Substitutions in an antibody Fv against All7137

A loop glutamate, its negative charge set just beyond a run of nonpolar helix residues, marks this site on All7137, a protein from Nostocaceae.

The target sequence, possibly one domain of the protein, is: MIAWRLNEIMAKKRIRNKDLAAALGIDENSVHRLRRTDEMPRLTAERLNGLCIALECQPGDLIVFIPDDDTNSTITGDKPNKPKPIPVKEYLKSKVEKSQAEDIAA

The starting antibody Fv is: VH: QVQLVQSGAEVKKPGSSVKVSCKASGYTRPLYIMSWVRQAPGQGLEWIGGINTLMDNTNYNAKFQGRVTITVDKSTTTAYMELSSLRSEDTAVYFCARGPLILLLRGEIVWGQGTTVTVSS VL: DIQMTQSPSSLSASVGDRVTITCKASQSIDDDLAWYQQKPGKAPKFLIYAASSRASGVPDRFSGSGSGTDFTLTISSLQPEDFATYFCQQYESLPPTFGQGTKLEIK

Modelled complex:
């Protein structure tokens, strides 16, 4: 599965929605939608490029592939008992649609 | 060690225009925020406007909207501020200032040396 | 526009003194506040951002604090090179606005 890590990177770097919004020239609601972890957004090359420049990171910091094969459990770990990353958190998709409908300002 | 070098002092008549340049020398980031700030004699600092070079969008202080144009020539690493319909109250030192796209990631703002613009008849 | 009011307008102090300059915003600016130092005939020098973060190369005797509407710049042990005019600036909203300045004179 693909993990979308924008929210994690922004939290680690203590970057607020308004900081990224100003850097990318988009509104804060758009940043809020981008930060959702249950659903990777559609990204243009332009948007991904802007994110990497503004956050000073690589695309691989934002987009992480996590294999789903449990029988090959030693993918990244040097520690045999380390659990695999949880593939997907369950979030209500209806909140995403409502947020996009309510707060689009541009 | 980036340095911002601005164009020289200018004396202008009311109603004319001035175009101040701000050239980066030394190591420079390809994408940044460039701001223009002025200081009238004995007065404080006033933001004129700025440009985000990632998005190529400008924002202007409403006080100057319609009289100011801010541009960047990326091939020469030079920013410009043009102020038209000059008045005596536009007499000031004009500064360029360059910062990162997100200040929290890098606590760095570099200022040019200033350009004195005098508007007198 | 957000108004930034500094206190005092001017201040005299001796080398080694602890000095405090205040800045008040007309509405909340969270912690989106910067401090600058300016000497006569020179460009401003960037000192503090995010209310309390020191810019690169700024000595630790300079510290900032506050959030919301009330902010302070403190110089813990004044040095001869610290006499200058100090400005606060909000960057929470456009246009960014500056305080009127505080002139620090050394006795």
């Amino acid at each position: 599965m693909i993990a979308w890590r924008l929210n994690e990177i922004m939290a680690k770097k203590r970057i607020r929605n308004k900081d990224l919004a100003a850097a990318l020239g988009i509104d804060e609601n758009s940043v809020h939608r981008l930060r959702r972890t249950d659903e990777m957004p559609r990204l243009t090359a332009e948007r991904l490029n802007g994110l990497c420049i503004a956050l000073e990171c690589q695309p691989g910091d934002l987009i992480v592939f996590i294999p789903d094969d449990d029988t090959n459990s030693t993918i990244t770990g040097d520690k045999p008992n380390k659990p695999k990353p949880i593939p997907v958190k369950e979030y209500l998709k209806s909140k995403v649609e409502k947020s996009q409908a309510e707060d689009i300002a541009a | 060690q980036v340095q911002l070098v601005q164009s020289g002092a200018e004396v202008k008549k009311p109603g004319s225009s001035v175009k101040v340049s701000c050239k980066a020398s030394g190591y420079t980031r390809p994408l940044y925020i460039m701001s223009w700030v002025r200081q009238a004699p004995g007065q404080g600092l006033e933001w004129i406007g700025g440009i985000n070079t990632l998005m190529d969008n400008t924002n202007y202080n409403a006080k100057f909207q319609g009289r100011v144009t801010i541009t960047v020539d990326k091939s020469t690493t030079t920013a410009y501020m043009e102020l038209s319909s000059l008045r005596s109250e536009d007499t000031a030192v004009y500064f360029c200032a360059r910062g990162p796209l997100i200040l929290l990631l890098r606590g760095e703002i570099v200022w040019g040396q200033g350009t004195t613009v005098t508007v007198s008849s | 526009d957000i108004q930034m009011t500094q206190s005092p307008s001017s201040l005299s102090a001796s080398v080694g003194d602890r000095v405090t300059i205040t800045c008040k915003a007309s509405q909340s600016i969270d912690d989106d506040l910067a401090w600058y130092q300016q000497k006569p005939g020179k460009a401003p020098k960037f000192l503090i951002y995010a209310a309390s973060s020191r810019a690169s190369g700024v000595p630790d005797r300079f510290s900032g604090s506050g959030s919301g509407t009330d902010f302070t710049l403190t110089i813990s042990s004044l040095q001869p090179e610290d006499f200058a005019t100090y400005f606060c600036q909000q960057y929470e909203s456009l246009p960014p606005t500056f305080g009127q300045g505080t002139k620090l004179e050394i006795k």

Every structure and outcome here is computed, and none has been confirmed by experiment. Heavy and light chain residues carry the prefixes H: and L:, while target residues have none. Numbering is sequential along each chain and follows no antibody scheme.

In the starting model, CDR-H3 places H:I102 against I15, D19, L20, A23 and A54, and H:R106 forms a salt bridge with the glutamate, E56. CDR-H1 meets I53, CDR-H2 meets A22 to L24 and G50, and acidic light chain residues pair with R16 and K18. Each mutant is made from the running best and compared with it.

Q: What does H:L105->P, in CDR-H3, do to the starting design?

A: Predicted binding is reduced. Leucine rests against K13, I15, L55 and E56, whereas the proline mutant cannot be placed reliably on the target. Proline restricts the backbone and lacks an amide hydrogen, so it may distort the loop. The start remains the running best.

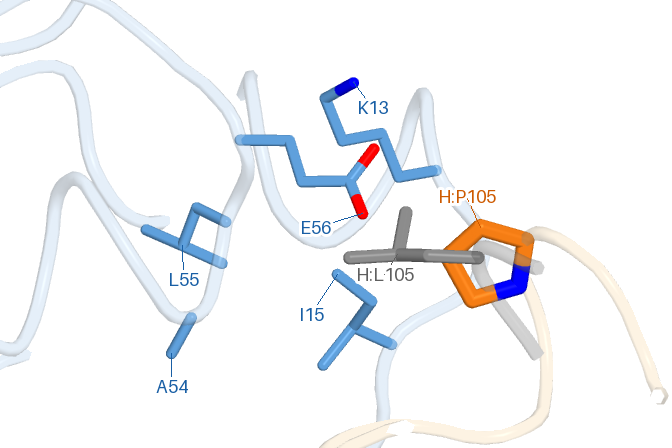
H:L105->P is shown with the old side chain gray, the new one orange, and target residues K13, I15, L55 and E56 blue. In every panel, a dashed line is a polar contact in that particular model; the description keeps to bonds found in a majority of the models.

Q: How does H:L105->V fare at the same position?

A: Predicted binding is improved, and this mutant becomes the running best. Valine keeps leucine's contacts with L55 and E56 and makes a backbone hydrogen bond to K13. The antibody shifts, bringing H:L101 onto A54, H:L104 onto I15 and H:M55 onto G25, while H:N52 loses its bond to A22 and H:L54 leaves G50. A shorter nonpolar side chain may let the rest of the loop settle closer.

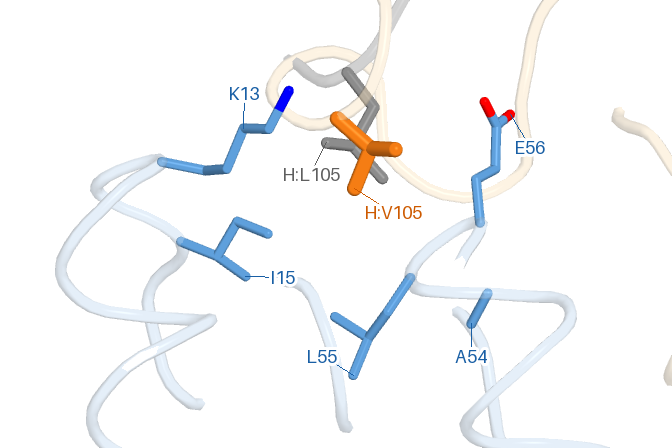
H:L105->V is shown beside target residues K13, I15, L55 and E56.

Q: With valine carried forward, what follows from H:I102->L in CDR-H3?

A: The substitution is predicted to be strongly deleterious and is dropped. Isoleucine fits among I15, D19, L20, A23 and A54, but leucine yields no trustworthy model of the complex. The two are equal in size and similarly hydrophobic, which suggests that the position of the branch matters.

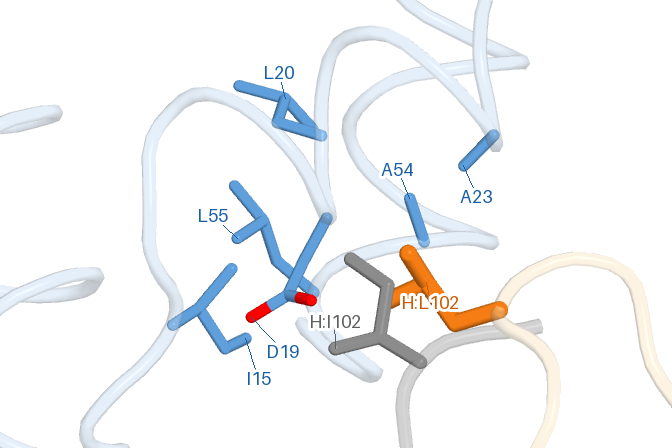
H:I102->L is shown among target residues I15, D19, L20, A23 and A54.

Q: What happens when H:L104->R puts a positive charge into CDR-H3?

A: Predicted binding is greatly improved, giving a new running best. Leucine touches only I15. Arginine keeps that contact, lies along R16, hydrogen bonds to the R14 backbone and forms a salt bridge with D19. These polar gains appear to outweigh the nearby like charge of R16. The antibody also moves and engages the target's C-terminal end, where H:I33 meets I104, H:I109 meets A106 and L:Y36 bonds to the A106 backbone.

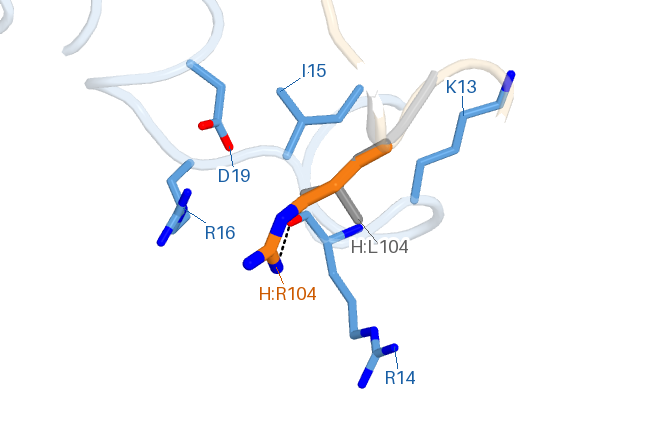
H:L104->R is shown near target residues R14, I15, R16 and D19, with the old binder laid onto the new pose.

Q: With both substitutions in place, how does H:R29->Y in CDR-H1 compare?

A: Predicted binding is essentially unchanged, so arginine stays. Tyrosine still lies against E56 but cannot keep arginine's salt bridge to it, and L:L94 loses contact with A101. This particular charge pair seems dispensable.

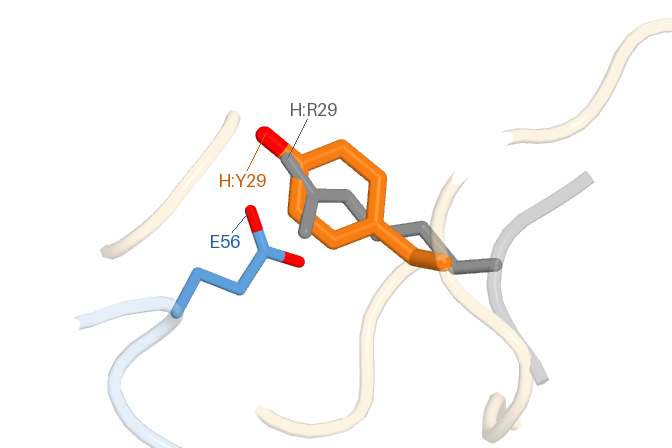
H:R29->Y is shown next to target residue E56.

Q: What is the effect of L:P96->Y in CDR-L3?

A: It is predicted to be neutral and is not kept. Proline only grazes A101 and I104, and tyrosine finds no lasting partner, so the position seems peripheral. The contacts of H:I33 with I104, and of H:W111 and L:Y36 with A106, disappear at no evident cost.

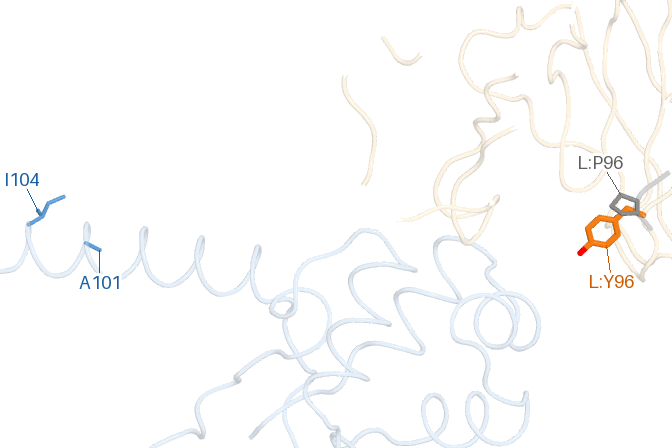
L:P96->Y is shown with target residues A101 and I104.

Q: How does the design respond to H:L103->R in CDR-H3?

A: Predicted binding is reduced, and leucine stays. Leucine brushes D103 and A105, and arginine makes equally slight contact with A105 and A106, gaining no salt bridge. H:I109 and L:Q89 come away from A105, and L:Y36 loses its bond to A106. A charge without a partner may unsettle the neighboring contacts.

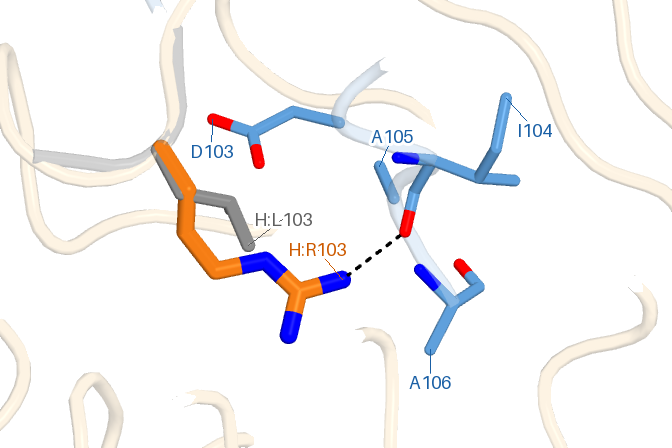
H:L103->R is shown beside target residues D103 to A106.

Q: What comes of adding one carbon with H:V105->I in CDR-H3?

A: The change is predicted to be deleterious, so valine is retained. Both residues contact I15, L55 and E56 in this background. With isoleucine, however, H:R104 loses its hold on I15 and the R14 backbone, and H:I33 leaves I104. Since leucine also ranks below valine, extra bulk here probably keeps the neighboring residue from seating well.

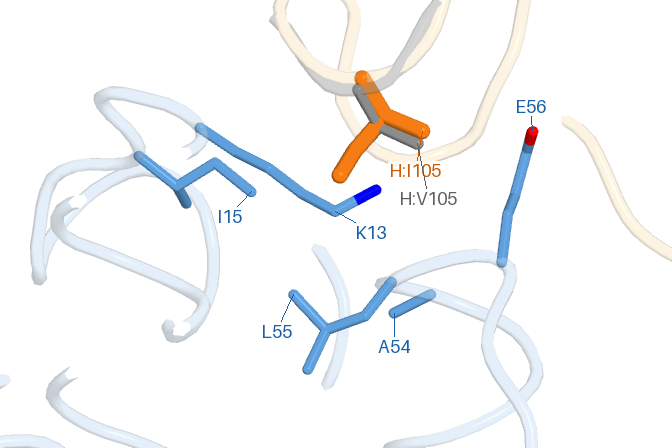
H:V105->I is shown near target residues I15, L55 and E56, with the old binder laid onto the new pose.

Q: What does H:I102->L do now that H:R104 is present?

A: Predicted binding is reduced, and isoleucine stays. This time leucine reaches the same partners, I15, D19, L20, A23 and A54, but the antibody shifts. H:R104 parts from R16, H:I33 from I104 and H:I109 from A105. Accommodating leucine's shape apparently costs contacts elsewhere.

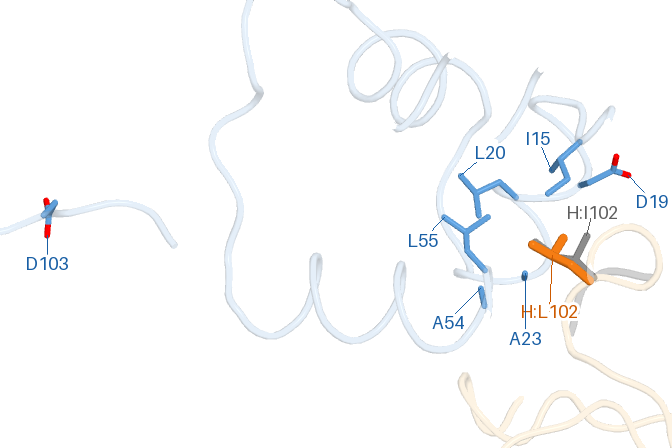
H:I102->L is shown with target residues I15, D19, L20, A23 and A54.

Q: How does L:L94->T, a smaller and more polar residue in CDR-L3, fare?

A: It is predicted to be neutral, and the running best stands. Leucine's contact with A101 goes, and threonine makes no stable replacement. As the pose adjusts, H:N52 gains a bond to the A22 backbone, while H:I33 leaves I104 and both H:I109 and H:W111 leave A106. These changes may offset one another or simply matter little.

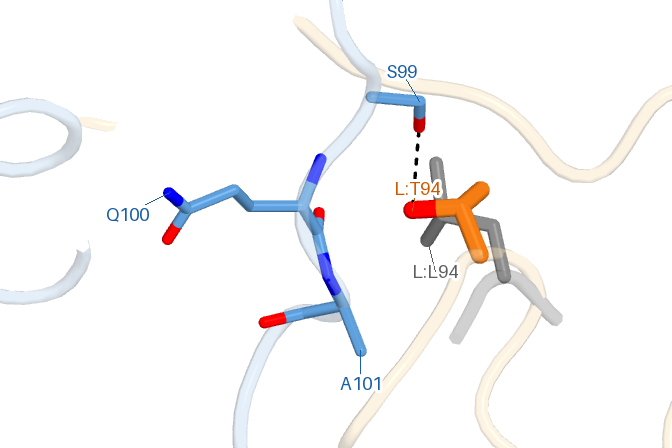
L:L94->T is shown beside target residues S99, Q100 and A101.

Q: What is the outcome of H:L101->N in CDR-H3?

A: Predicted binding is sharply reduced, so leucine remains. Leucine covers A54, whereas the asparagine mutant has no dependable bound arrangement. A polar amide is probably a poor match for alanine's methyl group and the nonpolar surface around it.

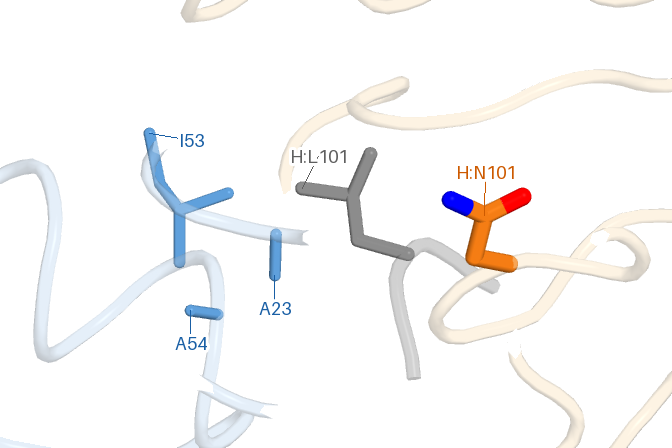
H:L101->N is shown with target residues A23, I53 and A54.

Q: What does H:I33->R in CDR-H1 do?

A: Predicted binding is about unchanged, and the substitution is not carried forward. Arginine preserves isoleucine's contact with I104, adds one with D103 and hydrogen bonds to the E102 backbone. The cost of drawing a charged group out of water may cancel those gains.

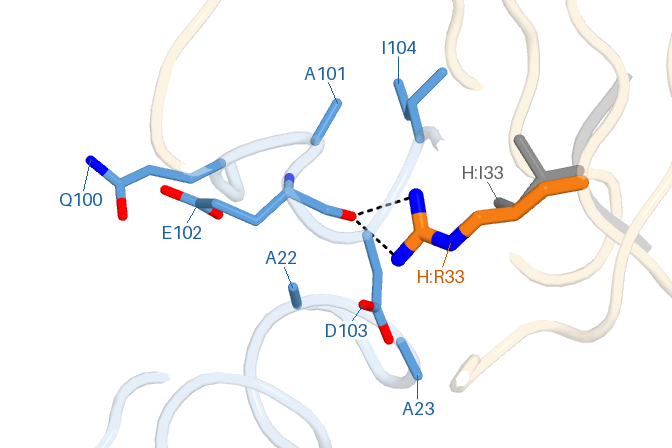
H:I33->R is shown near target residues E102, D103 and I104.

Q: How does H:P100->N, early in CDR-H3, compare with the running best?

A: It is predicted to be deleterious, and proline is kept. Either residue only skims E56, so direct contact does not explain the result. H:N52 gains a bond to A22, but H:I33, L:Q89 and L:Y36 lose contacts with I104, A105 and A106, respectively. Proline's rigidity may help hold the loop in shape.

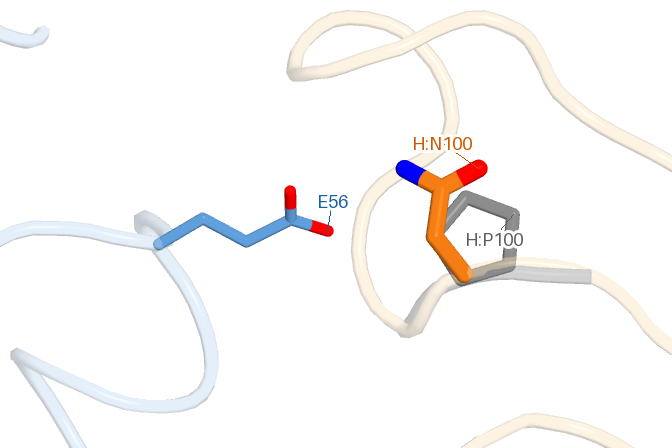
H:P100->N is shown next to target residue E56.

Q: What happens when H:L31->G removes a side chain from CDR-H1?

A: The substitution is predicted to be beneficial, and the mutant becomes the running best. Leucine lies against I53. Glycine hardly reaches it, but the adjacent H:P30 takes up the contact. Less bulk or greater backbone freedom may allow a more comfortable fit against this helix.

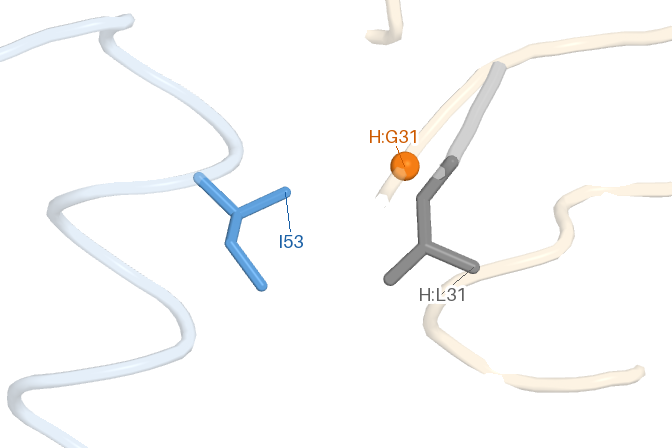
H:L31->G is shown beside target residue I53.

Q: With glycine carried forward, what is the effect of H:I102->H in CDR-H3?

A: Predicted binding is greatly reduced, so isoleucine is retained. Histidine still touches I15 and D19 and hydrogen bonds to the A54 backbone, but it gives up the packing against L20, A23 and A54. Neither the new bond nor an added salt bridge between L:D30 and K18 compensates. A flat, polar ring seems ill suited to this largely hydrophobic patch.

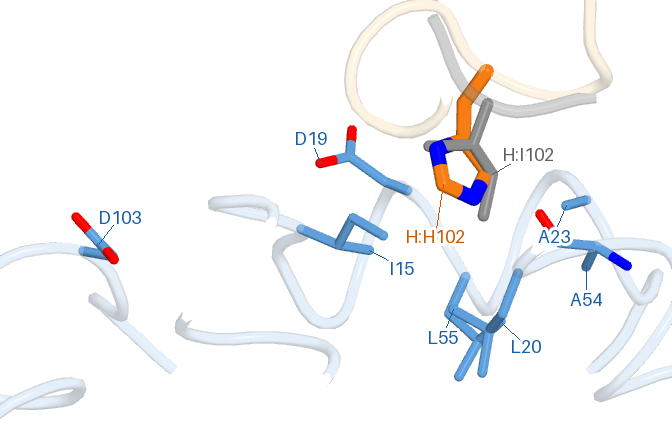
H:I102->H is shown among target residues I15, D19, L20, A23 and A54.

Q: What follows from L:S93->N in CDR-L3?

A: Predicted binding is effectively unchanged, and serine stays. Serine makes only glancing contact with K98 and A101, and asparagine makes none that persists, so there is probably little at stake in this exchange.

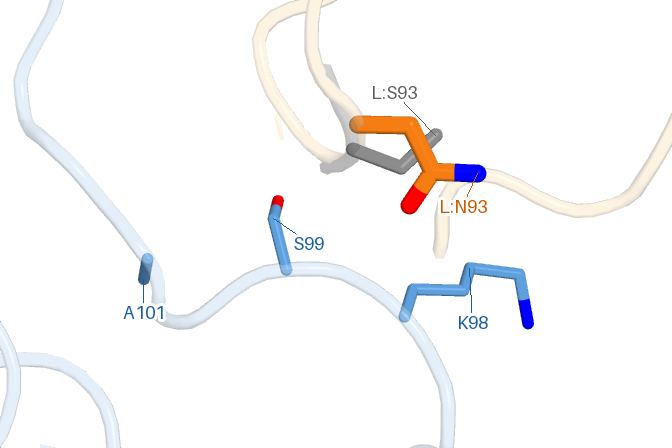
L:S93->N is shown with target residues K98, S99 and A101.

The best design overall is H:L31->G + H:L104->R + H:L105->V. Its predicted binding is greatly improved over the start, and its interface is modelled with confidence.

Its sequence is: VH: QVQLVQSGAEVKKPGSSVKVSCKASGYTRPGYIMSWVRQAPGQGLEWIGGINTLMDNTNYNAKFQGRVTITVDKSTTTAYMELSSLRSEDTAVYFCARGPLILRVRGEIVWGQGTTVTVSS VL: DIQMTQSPSSLSASVGDRVTITCKASQSIDDDLAWYQQKPGKAPKFLIYAASSRASGVPDRFSGSGSGTDFTLTISSLQPEDFATYFCQQYESLPPTFGQGTKLEIK

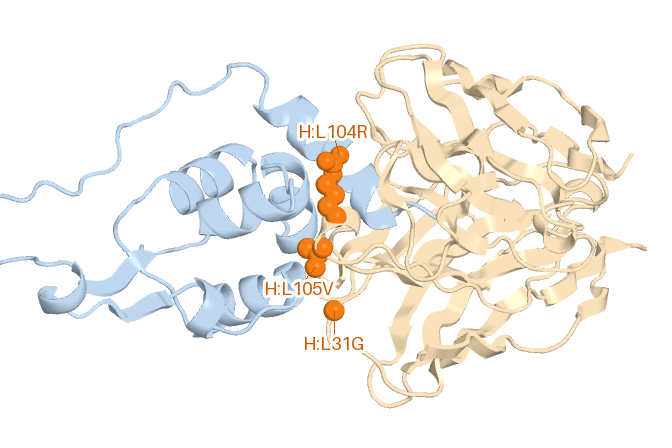
The whole final complex is shown with the target pale blue, the binder pale orange, and side chains that differ from the start as orange spheres.

The predictions favor a closely fitted hydrophobic center in CDR-H3: isoleucine at H:102 against I15, L20, A23 and A54, leucine at H:101 over A54, and compact valine at H:105 beside L55. They also favor proline at H:100, probably for loop shape, and glycine at H:31, with H:P30 meeting I53.

Around that center, the favored design pairs charges. Arginine at H:104 gives the largest predicted gain, reaching D19 and the R14 backbone. H:R106 pairs with E56, and L:D31 and L:D32 face the basic patch of R16 and K18, although no mutant tests these pairs or the CDR-H2 contacts. The substitutions tried at H:29, H:33, L:93, L:94 and L:96 make little predicted difference.

The predictions disfavor polar residues at H:101 and H:102, even the isomeric leucine at H:102, proline or extra bulk at H:105, asparagine at H:100 and an unpaired arginine at H:103. They favor matching shape at the nonpolar center and adding charge where the target offers a partner.